Biochemist: Which surface of the target, a DUF4258 domain-containing protein, does this nanobody cover?

The target sequence: MDPVILASARKHGIEDTDMLHAYRNPIRVFQADDLVMLIGADETGRLLEVGVVAGDGVEFIVHAMAARPRFLERP

The starting binder: DVQLVESGGGLVQPGGSLRLSCAASGFTSSLSAMGWFRQAPGKEREFIGAIIWKITLTYYAVSEKGRFTISRDNSKNTLYLQMNSLRPEDTAVYYCAAIDRPLFNWNSVESYDYWGQGTLVTVSS

Here is the predicted structure of the unmutated complex.
């Protein structure tokens, strides 16, 4: 179940392997419109936010960066 | 009104397979996730796995060993749990649950706002 990583996801210098680790192991989810933000650890334990959209049976990673504080607060 | 109705439970022999269904009604575009839990006699309710509804992405409890698969019907609001290689310790009441909030922890019981009544699965010789 491999998502397609778009160029927009690489803007903040997050390695593809770290994006995929967070994508596969989220601890928290935020949904707004068609965007699903997955909050999960990278390979080193750093929390990332990974933005995902779906199209035609495929998931796209469109955003990735160090998780912003608003996503780390209690739900 | 939101309703979740599980079906497909029953008696099965060890090593067998069973597919559970959960029919969801009353949801609109606000559905965020659906998941499966189970509760064995004398134990706490245990998370099995969930689907993030908008992207059809599935996550499973860390302890799950790949015997269970969660899926949905693309044409209906129906969640499935395919259980293979069943063991006596899988005997439990299986619950379907749903979240309609935008921010949540997908494996937490308190995140699920709606629950079905459960369907009994018995794995015995």
């Amino acid at each position: 179940m491999d998502p397609v990583i778009l160029a927009s996801a690489r803007k903040h210098g997050i390695e593809d392997t770290d994006m995929l680790h967070a994508y596969r192991n989220p601890i928290r989810v935020f949904q707004a419109d068609d965007l699903v933000m997955l909050i999960g650890a990278d390979e080193t334990g750093r929390l990332l936010e990974v933005g995902v959209v779906a199209g035609d049976g495929v998931e796209f990673i469109v955003h990735a960066m160090a998780a912003r504080p608003r996503f780390l607060e209690r739900p | 009104d939101v309703q979740l109705v599980e079906s497909g439970g029953g008696l099965v022999q060890p090593g067998g397979s069973l597919r559970l269904s959960c029919a969801a009604s009353g949801f609109t575009s606000s559905l965020s996730a659906m998941g499966w839990f189970r509760q064995a006699p004398g134990k706490e309710r245990e998370f099995i796995g969930a689907i993030i509804w908008k992207i059809t992405l599935t996550y499973y409890a860390v302890s799950e060993k790949g015997r269970f698969t969660i899926s949905r019907d693309n044409s209906k609001n129906t969640l499935y749990l395919q259980m293979n290689s069943l063991r006596p310790e899988d005997t439990a009441v299986y619950y379907c649950a749903a979240i309609d909030r935008p921010l949540f922890n997908w494996n937490s019981v308190e995140s699920y706002d709606y629950w079905g009544q459960g369907t009994l699965v018995t794995v015995s010789s």

Structural biologist: It covers an exposed strand, Ile27 to Gln31, and its surroundings. CDR3 pairs with that strand backbone to backbone, while CDR2 lies over target Tyr23, Val29, Val36 and Val52. Numbering is sequential along each chain, with no antibody scheme. All structures and binding effects here are computed, not measured.

Biochemist: Do binder changes Pro102 to Arg and Leu103 to Glu improve or worsen binding?

Structural biologist: Neither; the prediction looks neutral, so the start remains the parent, the design we build on. Arg102 keeps proline's backbone hydrogen bond with target Gln31. Glu103 still meets target Phe30 but loses leucine's contact with Arg28, forming no salt bridge despite the opposite charges.

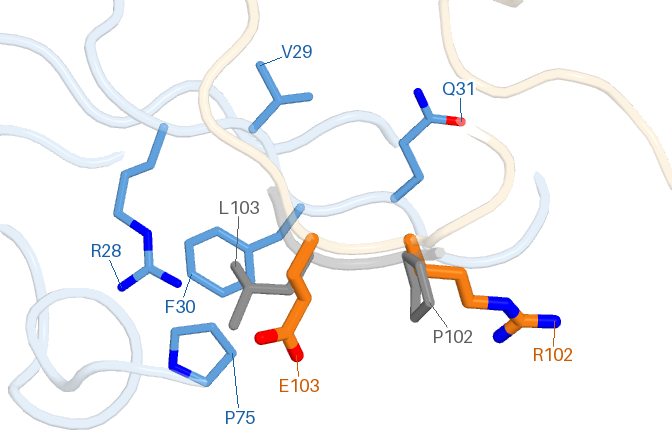
Pro102 to Arg and Leu103 to Glu, with old side chains gray, new ones orange, and target Arg28, Phe30 and Gln31 blue. Here and below, any dashes link polar atoms that lie close in one sampled model; the text counts only contacts that most of the models share.

Biochemist: Weaker or stronger: the binder with Leu103 to Tyr?

Structural biologist: Much stronger, as predicted, and it becomes the parent. Leucine rests against target Arg28 and Phe30. Tyrosine keeps both, reaches Phe71 and Pro75, and hydrogen-bonds to Arg28 and the backbone of Phe71 and Glu73. Binder Asn105 trades its bond to target Arg28 for contact with Pro75. A ring tipped with a hydroxyl probably suits this spot because it offers both nonpolar surface and backbone partners.

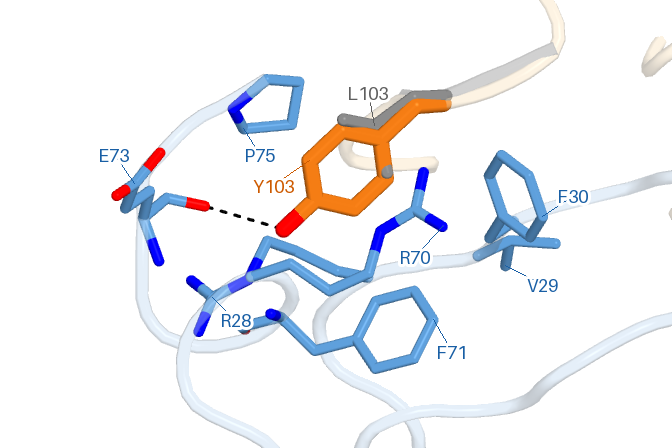
Leu103 to Tyr beside target Arg28, Phe30, Phe71, Glu73 and Pro75.

Biochemist: With Ser32 to Asn and Tyr103 to Glu, is binding tightened or loosened?

Structural biologist: Greatly loosened, by the look of the model. Glu103 retains only target Phe30 from tyrosine's network, and Asn32 touches target Gln31 without serine's hydrogen bond. Losing the ring is the likely cost, though the changes aren't separated.

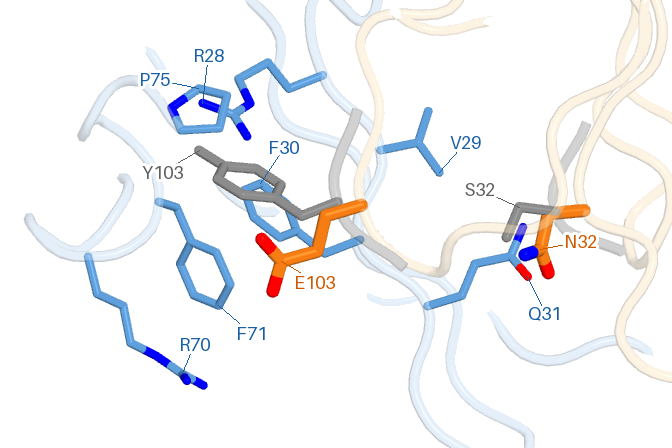
Ser32 to Asn and Tyr103 to Glu near target Arg28, Phe30, Gln31 and Phe71.

Biochemist: Tell me plainly whether Lys54 to Tyr with Tyr103 to Leu helps or harms.

Structural biologist: It harms predicted binding badly. Leu103 contacts target Arg28, Phe30 and Pro75, but its side chain cannot make tyrosine's hydrogen bonds. Tyr54 stays against target Gln31 while losing lysine's bond to the Asp33 backbone. Both positions give up polar contacts.

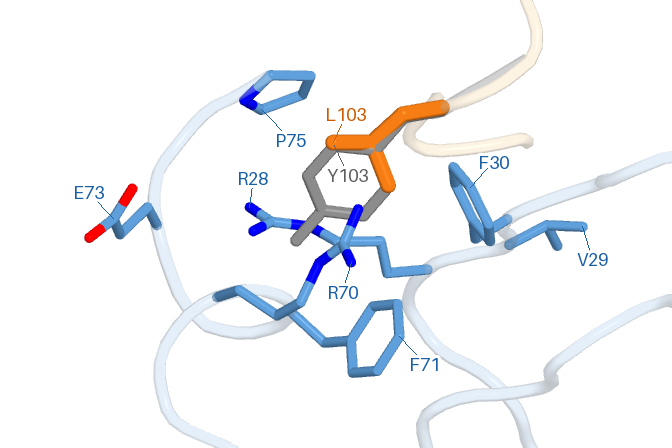
Tyr103 to Leu among target Arg28, Phe30, Phe71, Glu73 and Pro75.

Biochemist: Is the design with Trp53 to Leu and Trp106 to Leu worse at binding than the parent?

Structural biologist: No, it's predicted to be better, and both changes carry forward. Neither residue at 53 touches the target steadily. Trp106 lies against target Pro26 and Ile27 and bonds to the Pro26 backbone, whereas Leu106 pairs its backbone with Ile27, perhaps extending the strand pairing. The hydrogen bond to target Arg28 passes from binder Tyr103 to Asn105, and binder Tyr59 shifts from target Tyr23 and Arg24 toward Asn25. Neither leucine can take sole credit.

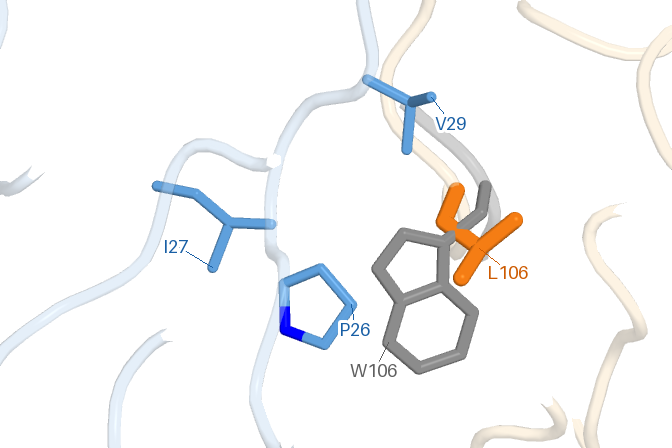
Trp106 to Leu beside target Pro26, Ile27 and Val29.

Biochemist: Do Lys54 to Tyr and Pro102 to Phe improve or worsen binding?

Structural biologist: They worsen it in the prediction. Phe102 preserves the backbone bond with target Gln31. Tyr54 touches target Gln31 and Val36 but drops lysine's bond to Asp33, and binder Ser32 loses its bond to Gln31. The target's acidic Asp33 and Asp34 loop may prefer a flexible, positive side chain.

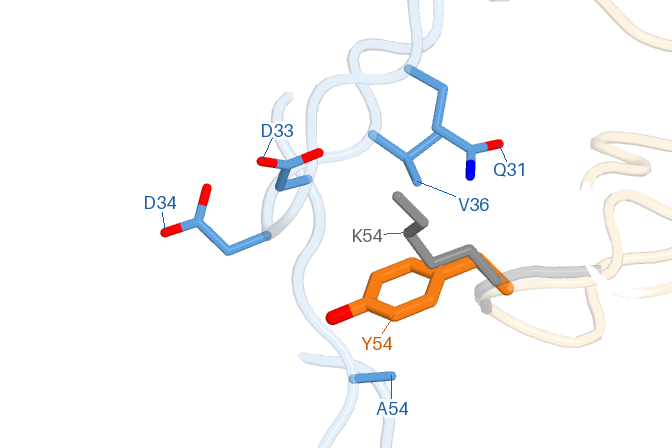
Lys54 to Tyr near target Gln31, Asp33, Asp34 and Val36.

Biochemist: Weaker or stronger with Ile52 to Thr and Tyr59 to Leu?

Structural biologist: Far weaker, by the computation. In the parent, Ile52 covers target Val29, and Tyr59 lies along target Asn25 and Pro26. This design cannot be placed reliably, so there are no new contacts to read. Reduced nonpolar coverage is only a guess at the cause.

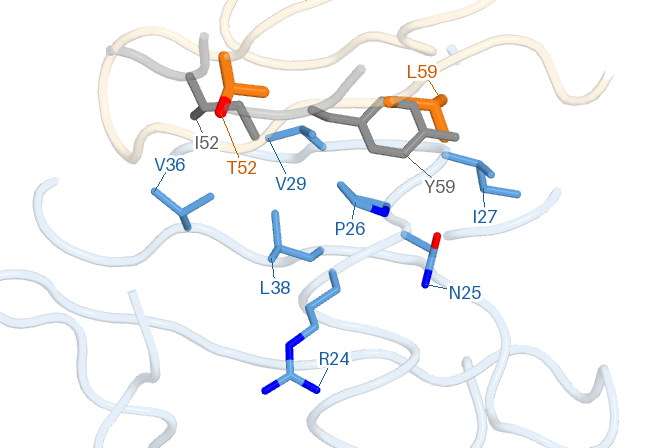
Ile52 to Thr and Tyr59 to Leu with target Asn25, Pro26 and Val29.

Biochemist: With Lys54 to Tyr and Tyr59 to Met, is binding tightened or loosened?

Structural biologist: Sharply loosened, as modelled. Tyr54 exchanges the bond to target Asp33 for hydrogen bonds to Asp34. Met59 keeps target Pro26 but lets go of Asn25, and binder Ser32 loses its bond to target Gln31. The new bonds apparently don't repay those losses.

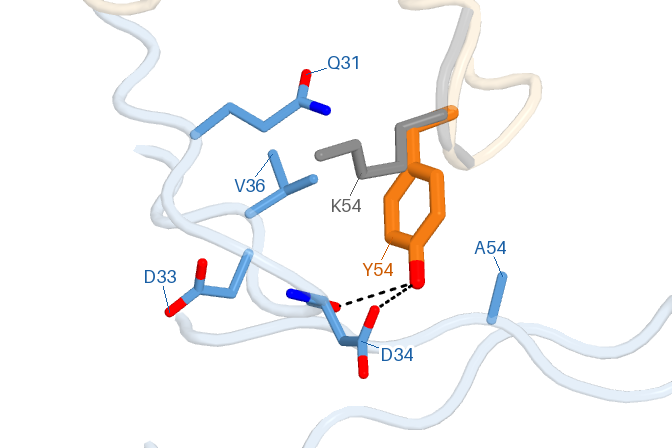
Lys54 to Tyr beside target Asp33, Asp34 and Val36.

Biochemist: Does Phe104 to Ile with Leu106 to Ile help or harm?

Structural biologist: It harms computed binding severely. The backbone bonds from Phe104 to target Val29 and from Leu106 to target Ile27 both disappear. Ile104 now touches target Phe30, Ile106 touches target Val29, and binder Tyr103 loses its bond to target Glu73. Isoleucine generally suits strands, but here its branching near the backbone may push CDR3 out of register.

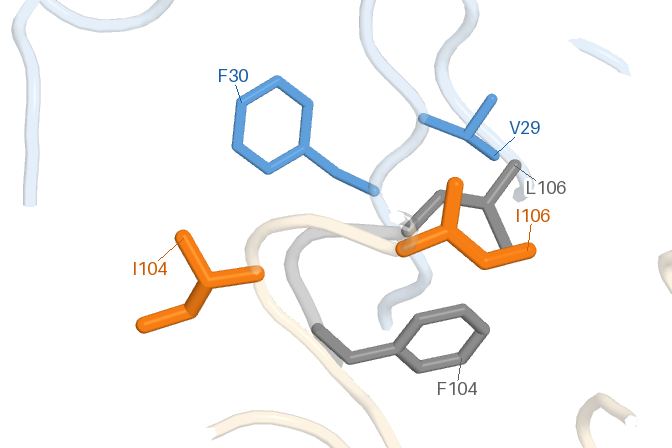
Phe104 to Ile and Leu106 to Ile near target Val29 and Phe30, with the old binder laid onto the new pose.

Biochemist: Is the design with Lys54 to Asn and Pro102 to Tyr worse than the parent?

Structural biologist: Yes, it's expected to bind worse. Tyr102 keeps the backbone bond with target Gln31. Asn54 still touches target Val36 but misses Asp33, plausibly because it is shorter than lysine. Binder Ser32 loses its bond to target Gln31, although Tyr103 gains one to the target's Arg70 backbone.

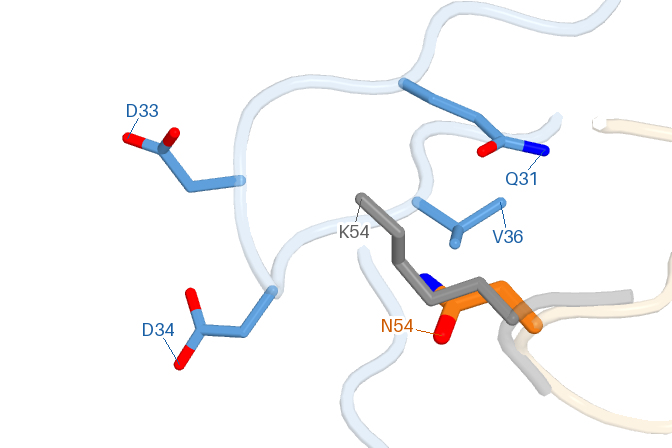
Lys54 to Asn near target Gln31, Asp33, Asp34 and Val36.

Biochemist: Can you tell me whether Ile52 to Tyr with Leu106 to Trp improves or worsens binding?

Structural biologist: It greatly worsens predicted binding. The parent sets Ile52 against target Val29 and pairs Leu106 with target Ile27; this design yields no dependable arrangement. Since the starting binder accommodates Trp106, I suspect crowding at 52, though nothing isolates it.

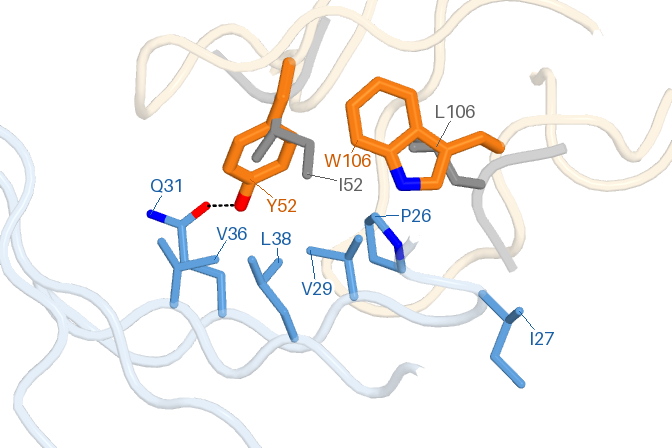
Ile52 to Tyr and Leu106 to Trp with target Pro26, Ile27, Val29 and Val36.

Biochemist: Weaker or stronger: Ile52 to Tyr with Tyr59 to Val?

Structural biologist: Much weaker in the prediction. The binder's position is again uncertain, so I can't say what replaces the contacts with target Val29, Asn25 and Pro26. Tyrosine may be too bulky at 52, valine too short at 59, or both.

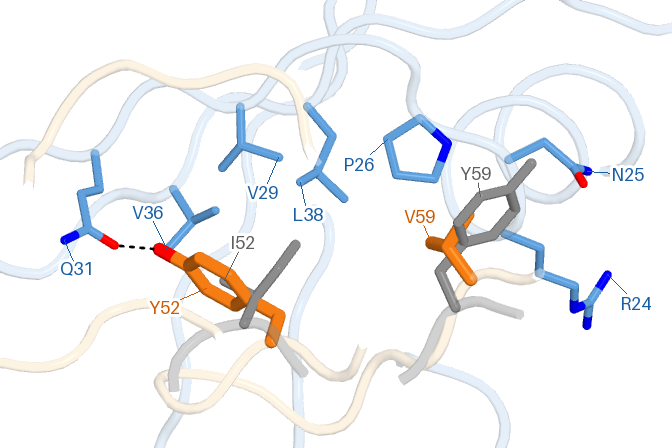
Ile52 to Tyr and Tyr59 to Val with target Asn25, Pro26, Val29 and Val36.

Biochemist: On the present parent, do Ser32 to Asn and Tyr103 to Glu tighten or loosen binding?

Structural biologist: They loosen it, going by the model. Glu103 holds target Phe30 but gives up Arg28, Pro75 and the backbone of Phe71 and Glu73. Asn32 touches target Gln31 without a hydrogen bond, and binder Leu106 unpairs from target Ile27. Glutamate again seems a poor substitute for the ring.

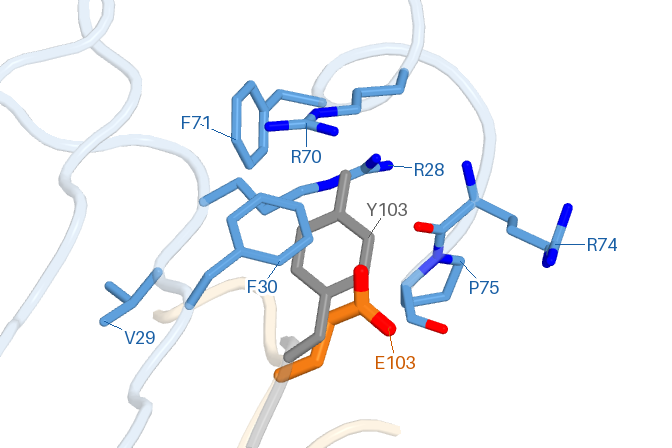
Tyr103 to Glu among target Arg28, Phe30, Phe71 and Pro75.

Biochemist: Tell me whether Ser32 to Tyr with Thr56 to Gly helps or harms.

Structural biologist: It helps predicted binding, and this becomes the parent. Tyr32 leans on target Gln31 in place of serine's backbone hydrogen bond. Thr56 only grazes target Glu59, and Gly56 has no steady contact. Nearby, binder Lys54 swaps its bond to target Asp33 for a salt bridge with Asp34, and binder Leu57 moves from target Leu38 to Glu59. The ring may add useful surface, or glycine may let CDR2 settle differently.

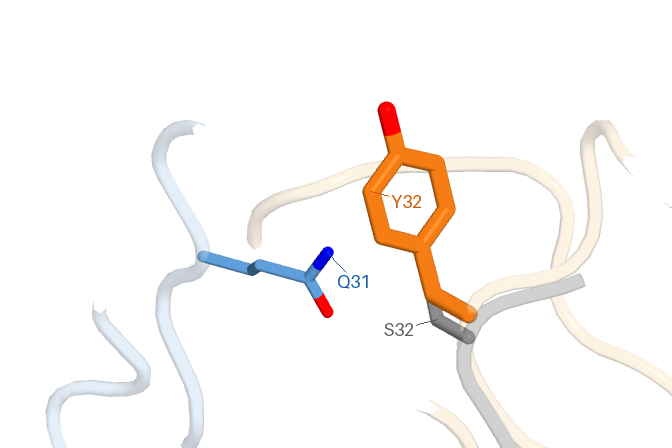
Ser32 to Tyr beside target Gln31.

Biochemist: Is the Leu106 to Ser design worse at binding than the parent?

Structural biologist: Yes, far worse as computed. Serine keeps the backbone pairing with target Ile27 and even adds hydrogen bonds to the backbone from Pro26 to Arg28. However, binder Tyr59 loses the contacts it has in this parent with target Tyr23 and Arg24, and Leu57 leaves target Glu59. The local bonds don't explain the result; leucine's nonpolar bulk may support CDR2.

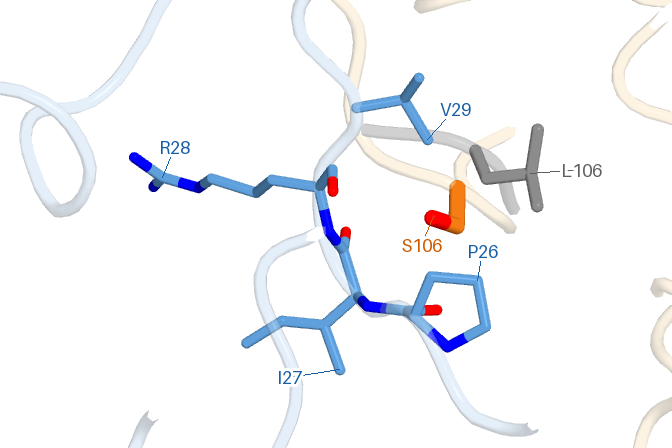
Leu106 to Ser near target Pro26, Ile27, Arg28 and Val29.

Biochemist: With Asn105 to Pro, is binding tightened or loosened?

Structural biologist: Loosened a great deal, the prediction says. Asparagine hydrogen-bonds to target Arg28 and rests against Pro75, while proline merely brushes Ile27, Arg28 and Arg74. Binder Tyr103 gains a bond to target Arg28 but loses Arg70 and Phe71. Proline's rigid backbone may distort this stretch of CDR3.

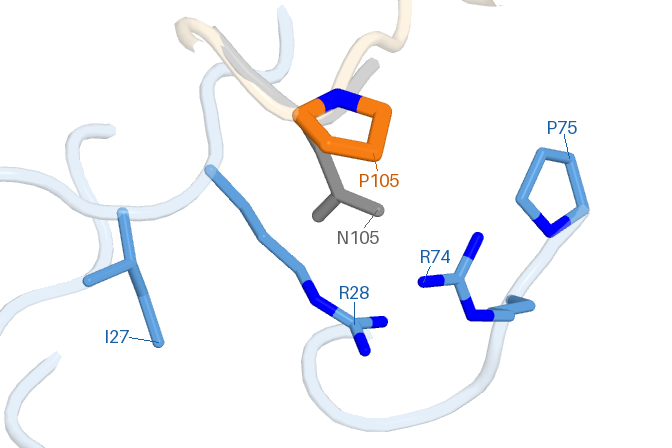
Asn105 to Pro near target Ile27, Arg28, Arg74 and Pro75.

Biochemist: Does Ile55 to Phe improve or worsen binding?

Structural biologist: It worsens modelled binding. Phenylalanine keeps isoleucine's contacts with target Val36, Val52 and Ala54 and adds Val53. Binder Lys54 regains its bond to target Asp33, but Leu57 comes away from target Tyr23. Perhaps the larger ring fits only by displacing its neighbors.

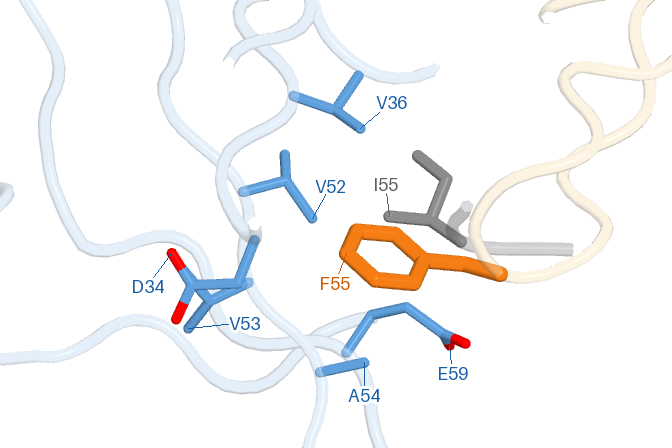
Ile55 to Phe beside target Val36, Val52, Val53 and Ala54.

Biochemist: Weaker or stronger with Pro102 to Arg and Asn105 to Ser?

Structural biologist: Neither, by the prediction, so the parent stays. Arg102 keeps the backbone bond with target Gln31 and adds contact with Phe30. Ser105 only skims the target, losing the bond to Arg28, and binder Leu106 trades its pairing with target Ile27 for contact with Val29. Unless arginine compensates, those bonds look dispensable, suggesting that proline's cost at 105 goes beyond a lost bond.

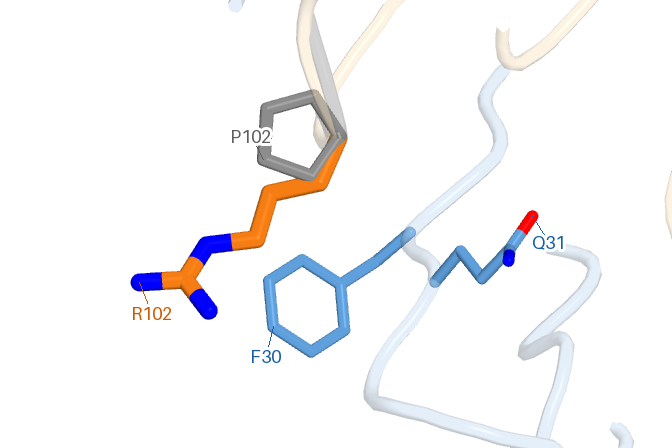
Pro102 to Arg beside target Phe30 and Gln31.

Biochemist: Which design comes out best overall?

Structural biologist: The one carrying Ser32 to Tyr, Trp53 to Leu, Thr56 to Gly, Leu103 to Tyr and Trp106 to Leu. It is predicted to bind far better than the start, with a confidently modelled interface.

Its sequence: DVQLVESGGGLVQPGGSLRLSCAASGFTSSLYAMGWFRQAPGKEREFIGAIILKIGLTYYAVSEKGRFTISRDNSKNTLYLQMNSLRPEDTAVYYCAAIDRPYFNLNSVESYDYWGQGTLVTVSS

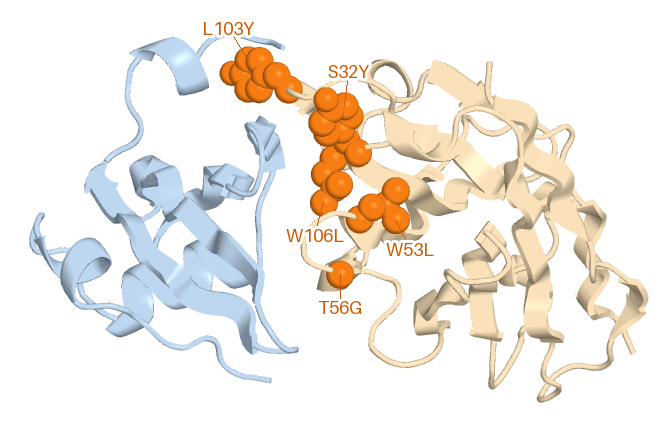
The whole final complex, with the target pale blue, the binder pale orange and side chains that differ from the start as orange spheres.

Biochemist: So what does this target want from a binder?

Structural biologist: The predictions favor a CDR3 whose backbone pairs with target Gln31, Val29 and Ile27 through binder positions 102, 104 and 106. The clearest side-chain preference is tyrosine at 103, covering target Arg28, Phe30, Phe71 and Pro75 while bonding to nearby backbone. They also favor phenylalanine at 104 and leucine at 106, whereas 102 appears to accept arginine as well as proline.

In CDR2 they favor medium-sized nonpolar side chains at 52 and 55 over the target's valines, lysine at 54 beside its acidic loop, and tyrosine at 59 by its Pro26. Tyr32 with Gly56, and Leu53 with Leu106, are favored as pairs. The evidence at binder 52, 54, 59, 102 and 104 also comes only from paired changes.

They disfavor proline at 105, serine at 106, phenylalanine at 55, and isoleucines together at 104 and 106. Added contacts at one position don't ensure better predicted binding when neighboring residues lose theirs.